Q: The target is a carrier domain-containing protein from Pseudomonas, and the binder is an antibody Fv. Residues are numbered straight along each chain.
Target sequence: MAEIWADVLKVERVGLSDDFFELGGHSLLATQLISRIHTGLGIDIPLRLIFEKPQLNEFIQAFASSGLSLTEDGLSDIEKMMNEMAGI
Starting binder, VH and VL: VH: EVQLVESGGGLVRPGRSLRLSCTVSGFISDDDGMSWVRQAPGKGLEWISFIDGKAFNYTKEYAASVKGRFTISRDDSKNIAYLQMNSLKTEDTAVYYCTRDVIVETPRGPIIVMDVWGQGTTVTVSS VL: DIQMTQSPSSLSASVGDRVTITCRTSQDVLRLLAWYQQKPGKAPKLLIFDASRLQTGVPSRFSGSGSGTVFTLTISSLQPEDFAAYYCQQLYSTPLTFGQGTRLEIK

Folding the sequences together gives this model.
């Protein structure tokens, strides 16, 4: 997840407490982020989530707890979820 | 039935300033952005600036050709967007269009679409 | 910046012809490509977005296709009102660049 944010925002790295909008995010980058997560994981994330939970850790936590078709495992497993689209 | 009307164009000398307005009639959402696009005489279209809606904290972007000289802003209480153009150059001579930039859902996620355009206002920068 | 190259730059055709205009992008823009029509002295009008979706009120003789780096606009049976300039635009990353345009003229 942090790597997708870094690539979309064109920054070297993104920390768990970093804010999408404080890193230079805007609506075009937000829609691109959602589209890349959809393409990579096959899930629909509401656009409102990025401005309701603009910190990476809050975004990941809301994402993991929302009951989407992803594993509910801790933050360390996010990249596995992205690669495998594990059944939930 | 959203309509956009640009105003404030005219003839100015190089180095001077001009402010364009884009008046929106009809409904515009807190999620909707606005852009400015220009067209030099006999030339193609150039996107120059974007401002997000309230939902995205009014974040702004600029093309390199205008960054540092132009400032986009909006006043949602009046349904107006502005383009403040400072340090004008002869290469800024163009018709200036404003657009409404909406979010549209697709099977792959949301996208941005510039769906409504104003009629344009002409800026001529000449000595 | 993403460069956008349209071909042809200009084209002459007759009413009833099928016309195809190509837009090539310097990098992958997914499906985030729009097509516009502009008549002389008028503002651009959105025809197609998301590579292939027709804007409301646009005649069905217009169609778009492609993804990634190569996109086409097709007019299946040219009408007198279709003689105009046509532009592609990528909406993948700022600056939201346009193609240089294609002028479609009556033969």
């Amino acid at each position: 997840m942090a790597e997708i944010w870094a690539d979309v925002l064109k920054v070297e790295r993104v920390g768990l407490s970093d804010d999408f909008f404080e890193l230079g995010g805007h609506s075009l980058l937000a829609t691109q982020l959602i589209s890349r997560i959809h393409t990579g994981l096959g899930i629909d994330i509401p656009l409102r989530l990025i401005f309701e939970k603009p910190q990476l850790n809050e975004f990941i936590q809301a994402f993991a707890s929302s009951g989407l078709s992803l594993t509910e495992d801790g933050l360390s497993d996010i990249e596995k979820m992205m690669n495998e689209m594990a059944g939930i | 039935e959203v309509q956009l009307v640009e105003s404030g164009g005219g003839l100015v000398r190089p180095g001077r300033s001009l402010r364009l307005s884009c008046t929106v009639s009809g409904f515009i959402s807190d999620d909707d952005g606005m852009s400015w696009v220009r067209q030099a005489p006999g030339k193609g279209l150039e996107w120059i600036s974007f401002i997000d809606g309230k939902a995205f904290n009014y974040t702004k972007e600029y093309a390199a050709s205008v960054k540092g000289r132009f400032t986009i802003s909006r006043d949602d209480s009046k349904n107006i967007a502005y383009l403040q153009m400072n340090s004008l150059k002869t290469e800024d001579t163009a018709v200036y269009y404003c657009t409404r930039d909406v979010i549209v859902e697709t099977p792959r996620g949301p996208i941005i679409v510039m769906d409504v355009w104003g009629q344009g206002t002409t800026v001529t920068v000449s000595s | 910046d993403i460069q956008m190259t349209q071909s042809p730059s200009s084209l002459s055709a007759s009413v009833g012809d099928r016309v195809t205009i190509t837009c090539r992008t310097s990098q992958d823009v997914l499906r985030l490509l729009a097509w516009y029509q502009q008549k002389p002295g008028k503002a651009p009008k959105l025809l197609i977005f998301d590579a292939s979706r027709l804007q409301t009120g646009v005649p069905s003789r217009f169609s778009g296709s492609g993804s990634g780096t190569v996109f086409t606009l097709t007019i299946s049976s040219l009408q007198p009102e279709d003689f105009a300039a046509y532009y592609c635009q990528q909406l993948y990353s700022t600056p939201l660049t346009f193609g240089q345009g294609t002028r479609l003229e009556i033969k």
How does this starting design sit?

A: Mostly through VH, against a patch of helices and nearby loops. VH Phe56, in CDR-H2, nestles among the target's Phe21, Ser27, Leu47 and Phe51, while the side chain of VH Asp52 hydrogen-bonds to Ser27. In CDR-H3, Pro110 and Ile112 cover Thr31, Ile34, Leu47, Ser27 and Leu28. VL adds Tyr92 against Gln32. All of this is computed, not measured: both the structures and the binding outcomes come from models of the complex.

Q: Could Asp52Glu in VH with Leu96Tyr in VL give the binder a tighter hold on the target? Asp52 bonds to the target's Ser27, side chain and backbone; Leu96, in CDR-L3, only grazes Leu28.

A: No, a looser hold is predicted, so neither edit is kept. The model settles on no clear placement for the new residues. Glu keeps the acid's charge but is longer, which may disturb a close fit at Ser27; the pair can't be separated here.

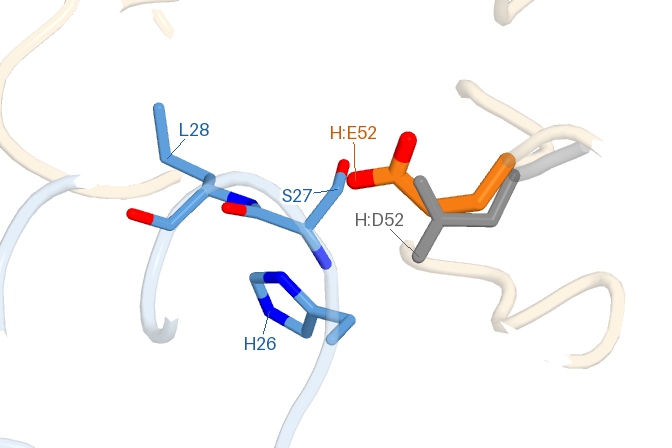
VH Asp52Glu laid onto the earlier design's pose, near target His26, Ser27 and Leu28, with the old side chain in gray, the new one in orange and the target's residues in blue. Only one of the repeated predictions is pictured each time, with dashes for its possible hydrogen bonds; only those that persist from model to model count as bonds in the text.

Q: How does a CDR-H2 trio in VH, Phe50Tyr, Ala55Pro and Phe56Tyr, change affinity for the target? Phe50 grazes Ser27, Ala55 rests on Phe51, and Phe56 fills the space between Phe21, Ser27, Leu47 and Phe51.

A: It probably lowers it, by the model's estimate, and the best design so far stands. The new contacts can't be read with confidence. One possible reason is that two of the edits put polar hydroxyls on rings facing a largely greasy patch, but the step doesn't say which edit does the harm.

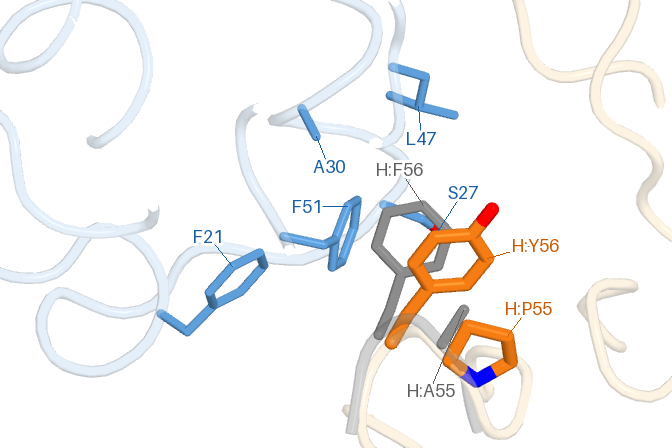
VH Phe56Tyr and Ala55Pro beside target Phe21, Ser27, Ala30, Leu47 and Phe51.

Q: Does the VH Asn57Tyr, Arg108Thr, Pro110Arg variant bind the target less well than the best design so far? Asn57 has no steady partner, Arg108 lightly meets Ser35 and His38, and Pro110 lies against Thr31, Ile34 and Leu47.

A: Yes, less well, according to the predictions, and all three edits are dropped. The modelled interface is too uncertain to show what replaces the old contacts. A charged Arg110 may suit the greasy neighbours Ile34 and Leu47 poorly, though the other two edits could share the blame.

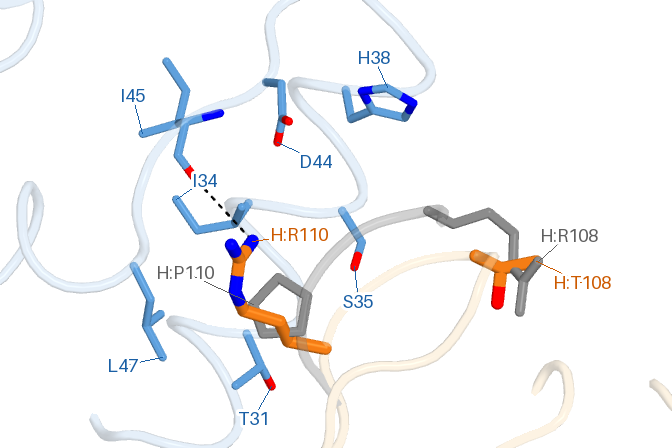
VH Pro110Arg and Arg108Thr near target Thr31, Ile34, Ser35, His38 and Leu47.

Q: Should VH Ile112Tyr go into the affinity-maturation round? Ile112, in CDR-H3, touches the target's Ser27 and Leu28.

A: No; it is predicted to undermine binding, and Ile112 stays. This is a single edit, so the result belongs to it alone. Where the tyrosine would settle is unclear; its larger, more polar side chain may simply fit badly among its present neighbours.

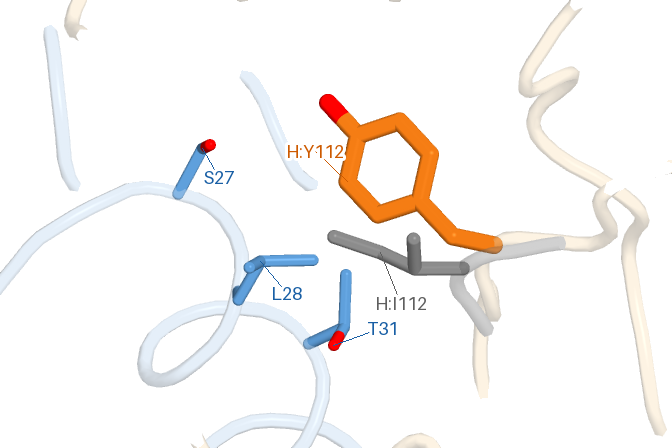
VH Ile112Tyr near target Ser27, Leu28 and Thr31.

Q: Could VH Asn57Arg give the binder a tighter hold on the target? Asn57, in CDR-H2, makes no steady contact.

A: Yes, a much tighter hold is predicted, and Arg57 is carried forward. The arginine forms a salt bridge with the target's Asp19 and lies against Phe21. Opposite charges meeting where nothing was engaged before is a likely reason for the gain.

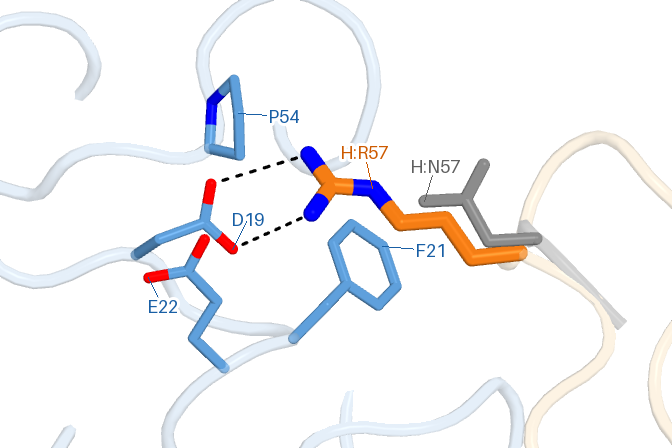
VH Asn57Arg near target Asp19, Phe21, Glu22 and Pro54.

Q: How do Asp52Glu and Gly109Glu in VH, with Tyr92Phe in VL, change affinity for the target? Asp52 still bonds to Ser27, Gly109 brushes Ser35 and His38, and Tyr92 lies on Gln32, bonds to it through its backbone and also hydrogen-bonds to Arg36.

A: They probably lower it sharply, on the modelled evidence, and none is kept. No trustworthy picture of the new contacts emerges. Phe92 lacks tyrosine's hydroxyl and Glu52 is again the longer acid, so either change could cost polar contacts, but the three edits can't be told apart.

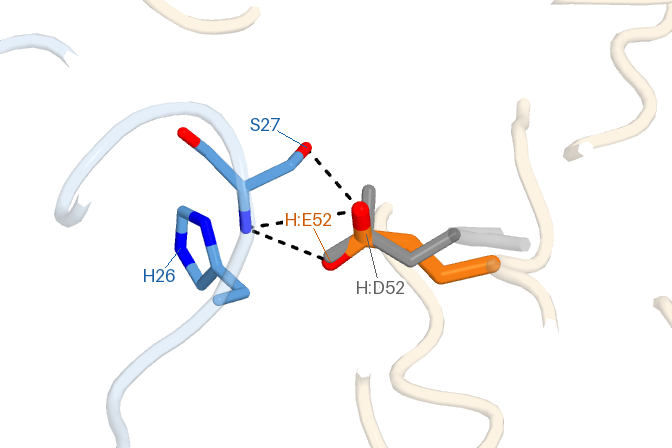
VH Asp52Glu near target His26 and Ser27.

Q: Does the variant with Phe56Trp in VH and Thr94Phe in VL bind the target less well than the best design so far? Phe56 touches Phe21, Ser27, Ala30, Leu47 and Phe51; Thr94, in CDR-L3, just skims Leu28.

A: No, it is predicted to bind better, and both edits are carried forward. Trp56 keeps all of Phe56's neighbours and adds Ile50, while Phe94 now covers His26 and Leu28. Arg57 trades its salt bridge with Asp19 for a side-chain hydrogen bond to the backbone of Phe51, and VH Phe50 and Glu61 let go of His26. The larger aromatic surface probably outweighs those losses, with credit shared between the two edits.

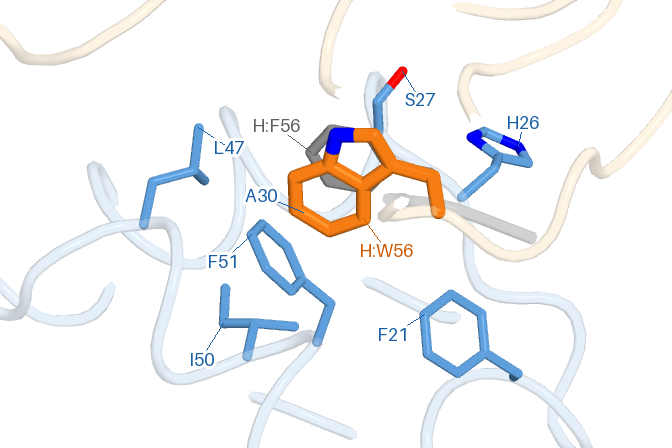
VH Phe56Trp among target Phe21, His26, Ser27, Ala30, Leu47, Ile50 and Phe51.

Q: Should Asp31Glu, Pro110His and Ile112Tyr, all in VH, go into the affinity-maturation round? Asp31, in CDR-H1, skims Phe51; Pro110 covers Thr31, Ile34 and Leu47; Ile112 covers Ser27 and Leu28.

A: Yes; together they seem to boost binding in the predictions, and all three are carried forward. Glu31 reaches Phe51 more fully, perhaps because it is longer. His110 keeps Thr31 and Leu47 but loses Ile34, Tyr112 keeps only Leu28, and VH Ile103 gains Thr31. Tyr112 on its own ranked worse in the earlier background, so its value seems to depend on its surroundings.

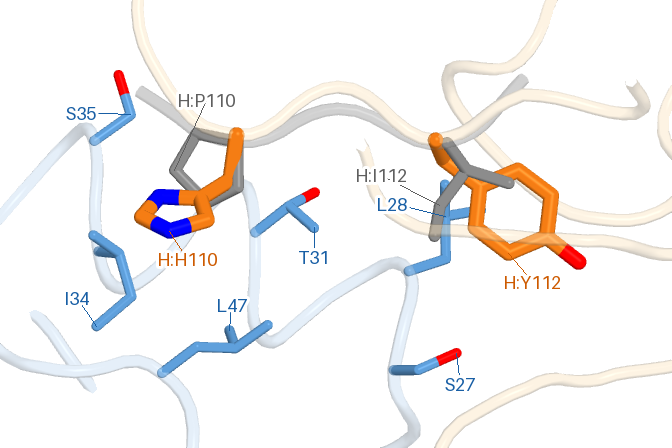
VH Pro110His and Ile112Tyr near target Ser27, Leu28, Thr31, Ile34, Ser35 and Leu47.

Q: Could Asp52Leu and Tyr112Pro in VH, with Leu96Asp in VL, give the binder a tighter hold on the target? Asp52 holds Ser27 by hydrogen bonds, Tyr112 rests on Leu28, and Leu96 lightly meets Leu28.

A: No, a far looser hold is predicted, and the best design so far is unchanged. The new arrangement can't be pinned down. Leucine can't make Asp52's side-chain hydrogen bonds, which may explain part of the fall, though the other two edits may contribute.

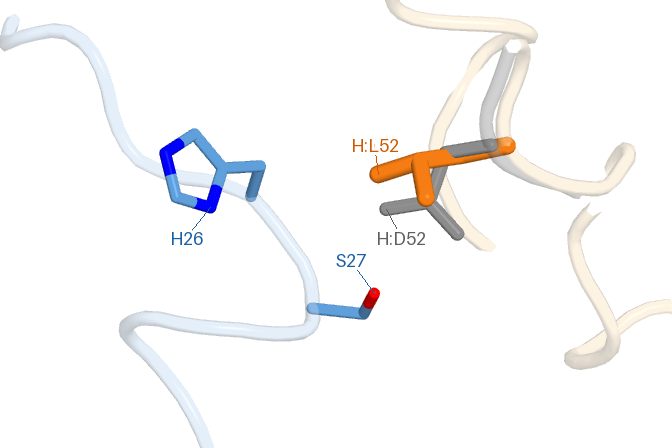
VH Asp52Leu laid onto the earlier design's pose, near target His26 and Ser27.

Q: How do Trp56Phe and Arg57Ser in VH, with Phe94Ile in VL, change affinity for the target? Trp56 touches six target residues, from Phe21 to Phe51; Arg57 lies on Phe21 and bonds to the backbone of Phe51; Phe94 covers His26 and Leu28.

A: They probably lower it, and by a wide margin in the model. All three old residues stay. No new contacts can be assigned reliably, but each replacement is smaller, so lost coverage is a fair guess. How much each edit costs remains unknown.

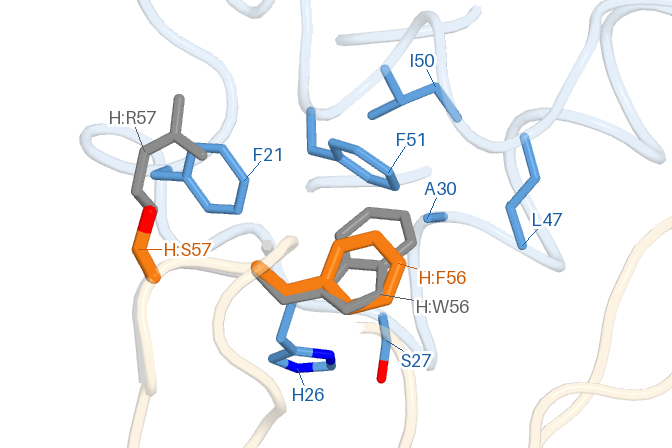
VH Trp56Phe and Arg57Ser laid onto the earlier design's pose, among target Phe21, His26, Ser27, Ala30, Leu47, Ile50 and Phe51.

Q: Does the VH Glu31Tyr, Tyr112Val variant bind the target less well than the best design so far? Glu31 rests on Phe51 and Tyr112 on Leu28.

A: Yes, less well, the predictions say, so Glu31 and Tyr112 remain. Yet Tyr31 still meets Phe51, Val112 still meets Leu28, and Asp52 even sits more snugly on Ser27. The contacts don't explain this result.

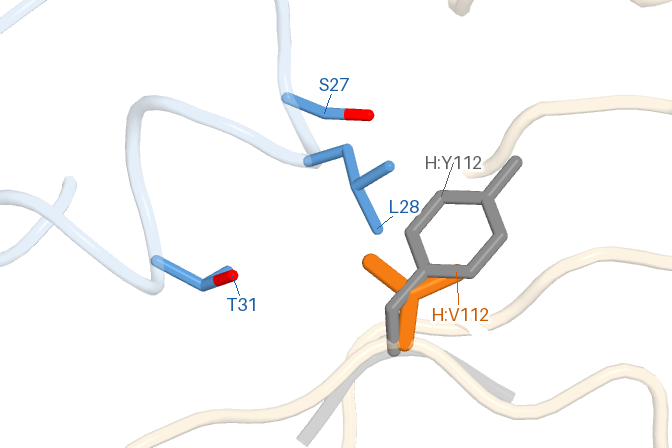
VH Tyr112Val near target Ser27, Leu28 and Thr31.

Q: Should VH Trp56Thr and Tyr112Glu go into the affinity-maturation round? Trp56 is in the midst of Phe21, Ser27, Ala30, Leu47, Ile50 and Phe51, and Tyr112 touches Leu28.

A: No; they seem to undermine binding badly in the model, and neither is kept. Thr56 retains Phe21 and Phe51 and picks up His26, but loses the other four. Glu112 gains a hydrogen bond to Ser27, and Arg57 regains its salt bridge with Asp19 while giving up Phe21 and the Phe51 backbone. New polar contacts apparently don't make up for the lost aromatic bulk.

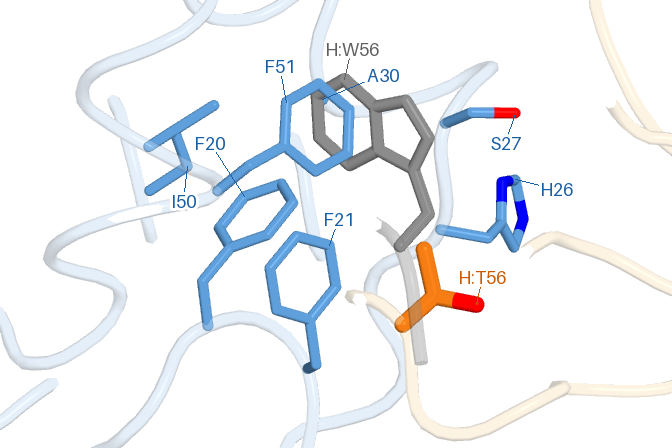
VH Trp56Thr near target Phe20, Phe21, His26, Ser27, Ala30, Ile50 and Phe51.

Q: Could VH Asp52Tyr give the binder a tighter hold on the target? Asp52 still bonds to the side chain and backbone of Ser27.

A: No, a much looser hold is predicted, and Asp52 stays. The tyrosine's position is not well defined in the model. It is far bulkier than aspartate and has no negative charge, so it may be unable to fill the same role beside Ser27.

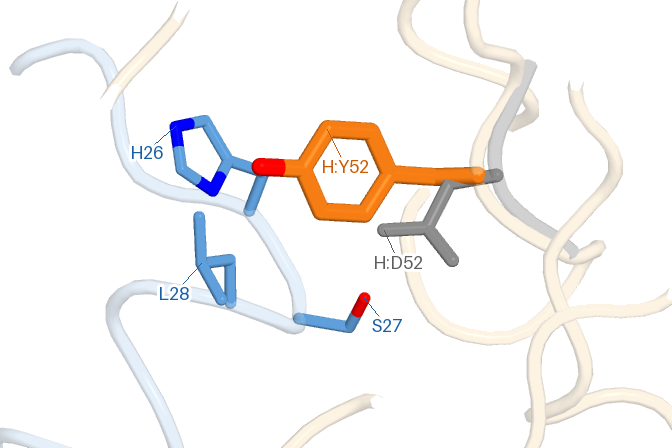
VH Asp52Tyr laid onto the earlier design's pose, near target His26, Ser27 and Leu28.

Q: How do Arg57Ile in VH and Tyr92Met in VL change affinity for the target? Arg57 lies on Phe21 and bonds to the Phe51 backbone; Tyr92 lies on Gln32 and bonds to it through its own backbone.

A: They probably lower it greatly, as modelled, and both are dropped. Ile57 still meets Phe21 but can't make the side-chain hydrogen bond. Met92 keeps the backbone bond to Gln32 but not the side-chain contact. Either loss could matter.

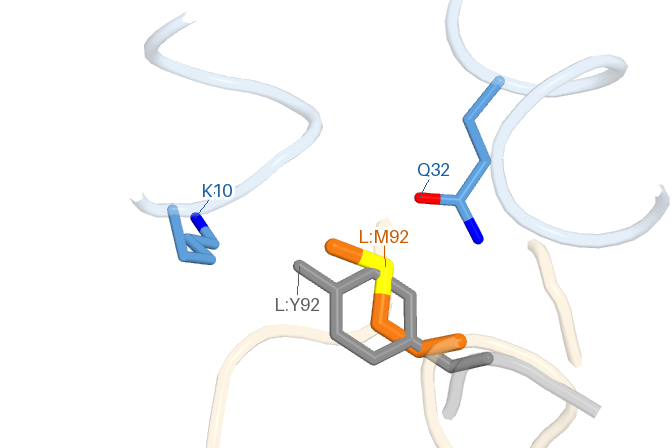
VL Tyr92Met near target Lys10 and Gln32.

Q: Does the VL Phe94Trp variant bind the target less well than the best design so far? Phe94 covers His26 and Leu28.

A: Yes, less well, by prediction, and Phe94 stays. Trp94 keeps both neighbours and even gains a hydrogen bond to His26, but VL Leu32 and Tyr92 both come away from Gln32. The bigger ring system may crowd the rest of VL.

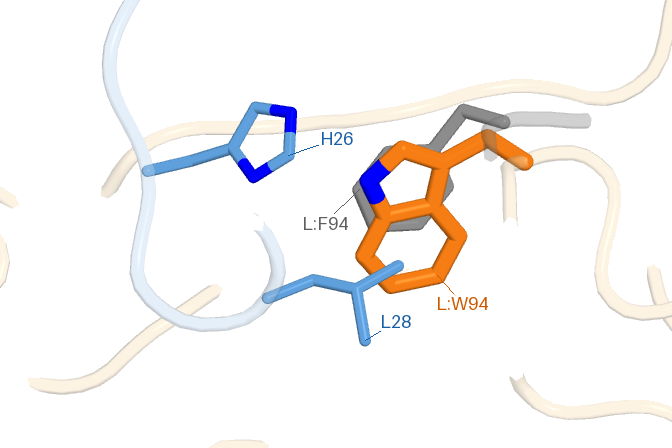
VL Phe94Trp near target His26 and Leu28.

Q: Should VH Ile103Leu go into the affinity-maturation round? Ile103, in CDR-H3, touches Ser27, Thr31 and Leu47.

A: No; it seems to undermine binding in the predictions, and Ile103 is retained. Leu103 meets only Thr31, His110 loses Thr31, and VL Leu32 and Tyr92 lose Gln32. Leucine is just as greasy and the same size, so the shape of the side chain probably matters here.

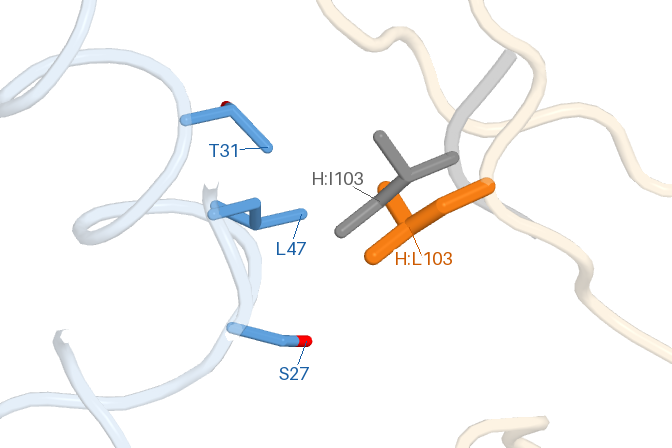
VH Ile103Leu near target Ser27, Thr31 and Leu47.

Q: Could VH Asp52Val give the binder a tighter hold on the target? Asp52 is still hydrogen-bonded to Ser27.

A: No, the predicted hold is far looser, and Asp52 is kept. The variant's contacts stay unresolved. Valine is close to aspartate in size but has no polar group to bond with Ser27, which suggests that bulk alone is not enough.

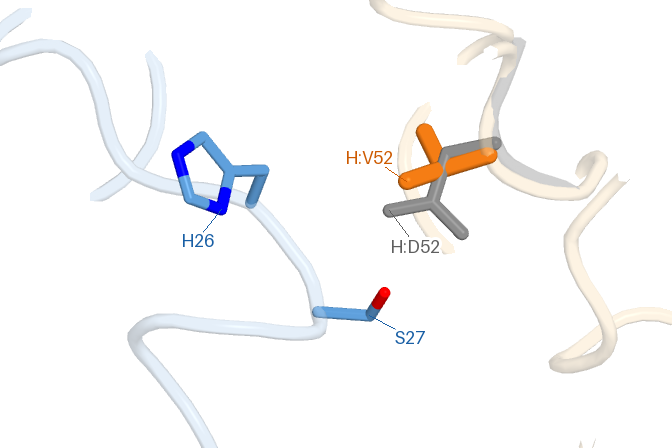
VH Asp52Val laid onto the earlier design's pose, near target His26 and Ser27.

Q: How do Arg57Asn in VH and Tyr92Gln in VL change affinity for the target? Arg57 touches Phe21 and the Phe51 backbone; Tyr92 meets Gln32 with its ring and its backbone.

A: They probably lower it, the model suggests, and neither is kept. Asn57 still reaches Phe21 but loses the bond to Phe51, and Gln92 keeps only its backbone bond to Gln32. The shorter Asn57 and the missing ring at 92 are both plausible causes.

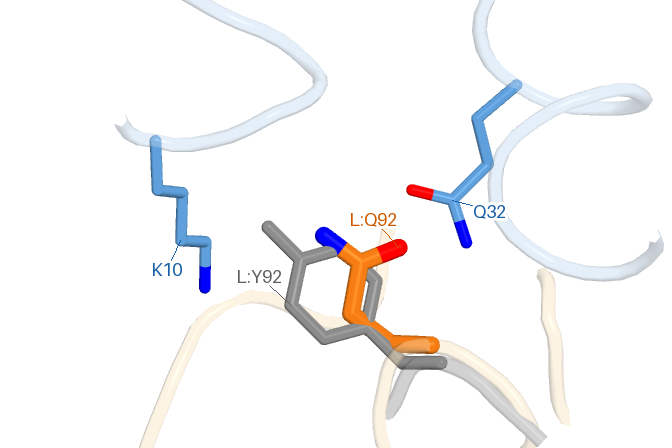
VL Tyr92Gln near target Lys10 and Gln32.

Q: Which design is the best overall?

A: The one carrying Asp31Glu, Phe56Trp, Asn57Arg, Pro110His and Ile112Tyr in VH, and Thr94Phe in VL. It is predicted to bind far better than the starting design.
Final binder, VH and VL: VH: EVQLVESGGGLVRPGRSLRLSCTVSGFISDEDGMSWVRQAPGKGLEWISFIDGKAWRYTKEYAASVKGRFTISRDDSKNIAYLQMNSLKTEDTAVYYCTRDVIVETPRGHIYVMDVWGQGTTVTVSS VL: DIQMTQSPSSLSASVGDRVTITCRTSQDVLRLLAWYQQKPGKAPKLLIFDASRLQTGVPSRFSGSGSGTVFTLTISSLQPEDFAAYYCQQLYSFPLTFGQGTRLEIK

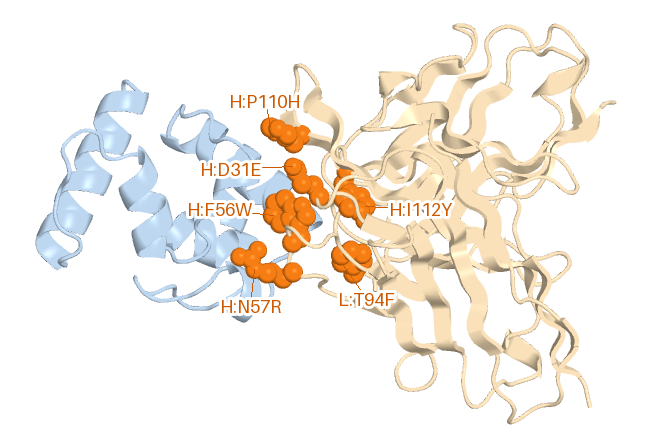
The whole final complex, with the target in pale blue, the binder in pale orange and the side chains that differ from the start as orange spheres.

Q: So what does this target want from a binder?

A: The predictions favor a large aromatic at VH 56, set among Phe21, Leu47, Ile50 and Phe51. Trp is the best found, and Tyr, Phe and Thr each sit in losing combinations. Beside it, VH 52 should stay Asp for Ser27: Tyr and Val fail alone, and Glu and Leu fail in company. VH 57 favors Arg, a clear gain by itself, which can reach Asp19 or the Phe51 backbone; going back to a shorter or uncharged residue goes with losses, though always alongside other edits.

In CDR-H3, keep Ile at VH 103, since even Leu ranks worse. His110 and Tyr112 are favored together with Glu31, but their separate shares are unknown, and Tyr112 fails alone in the original background. On VL, Phe suits position 94 over His26 and Leu28, while Trp is too much. Tyr92 is best left against Gln32, though its replacements were never tested alone.

Above all, avoid trading the aromatic bulk at VH 56 for a small polar residue, or the acid at VH 52 for a greasy one.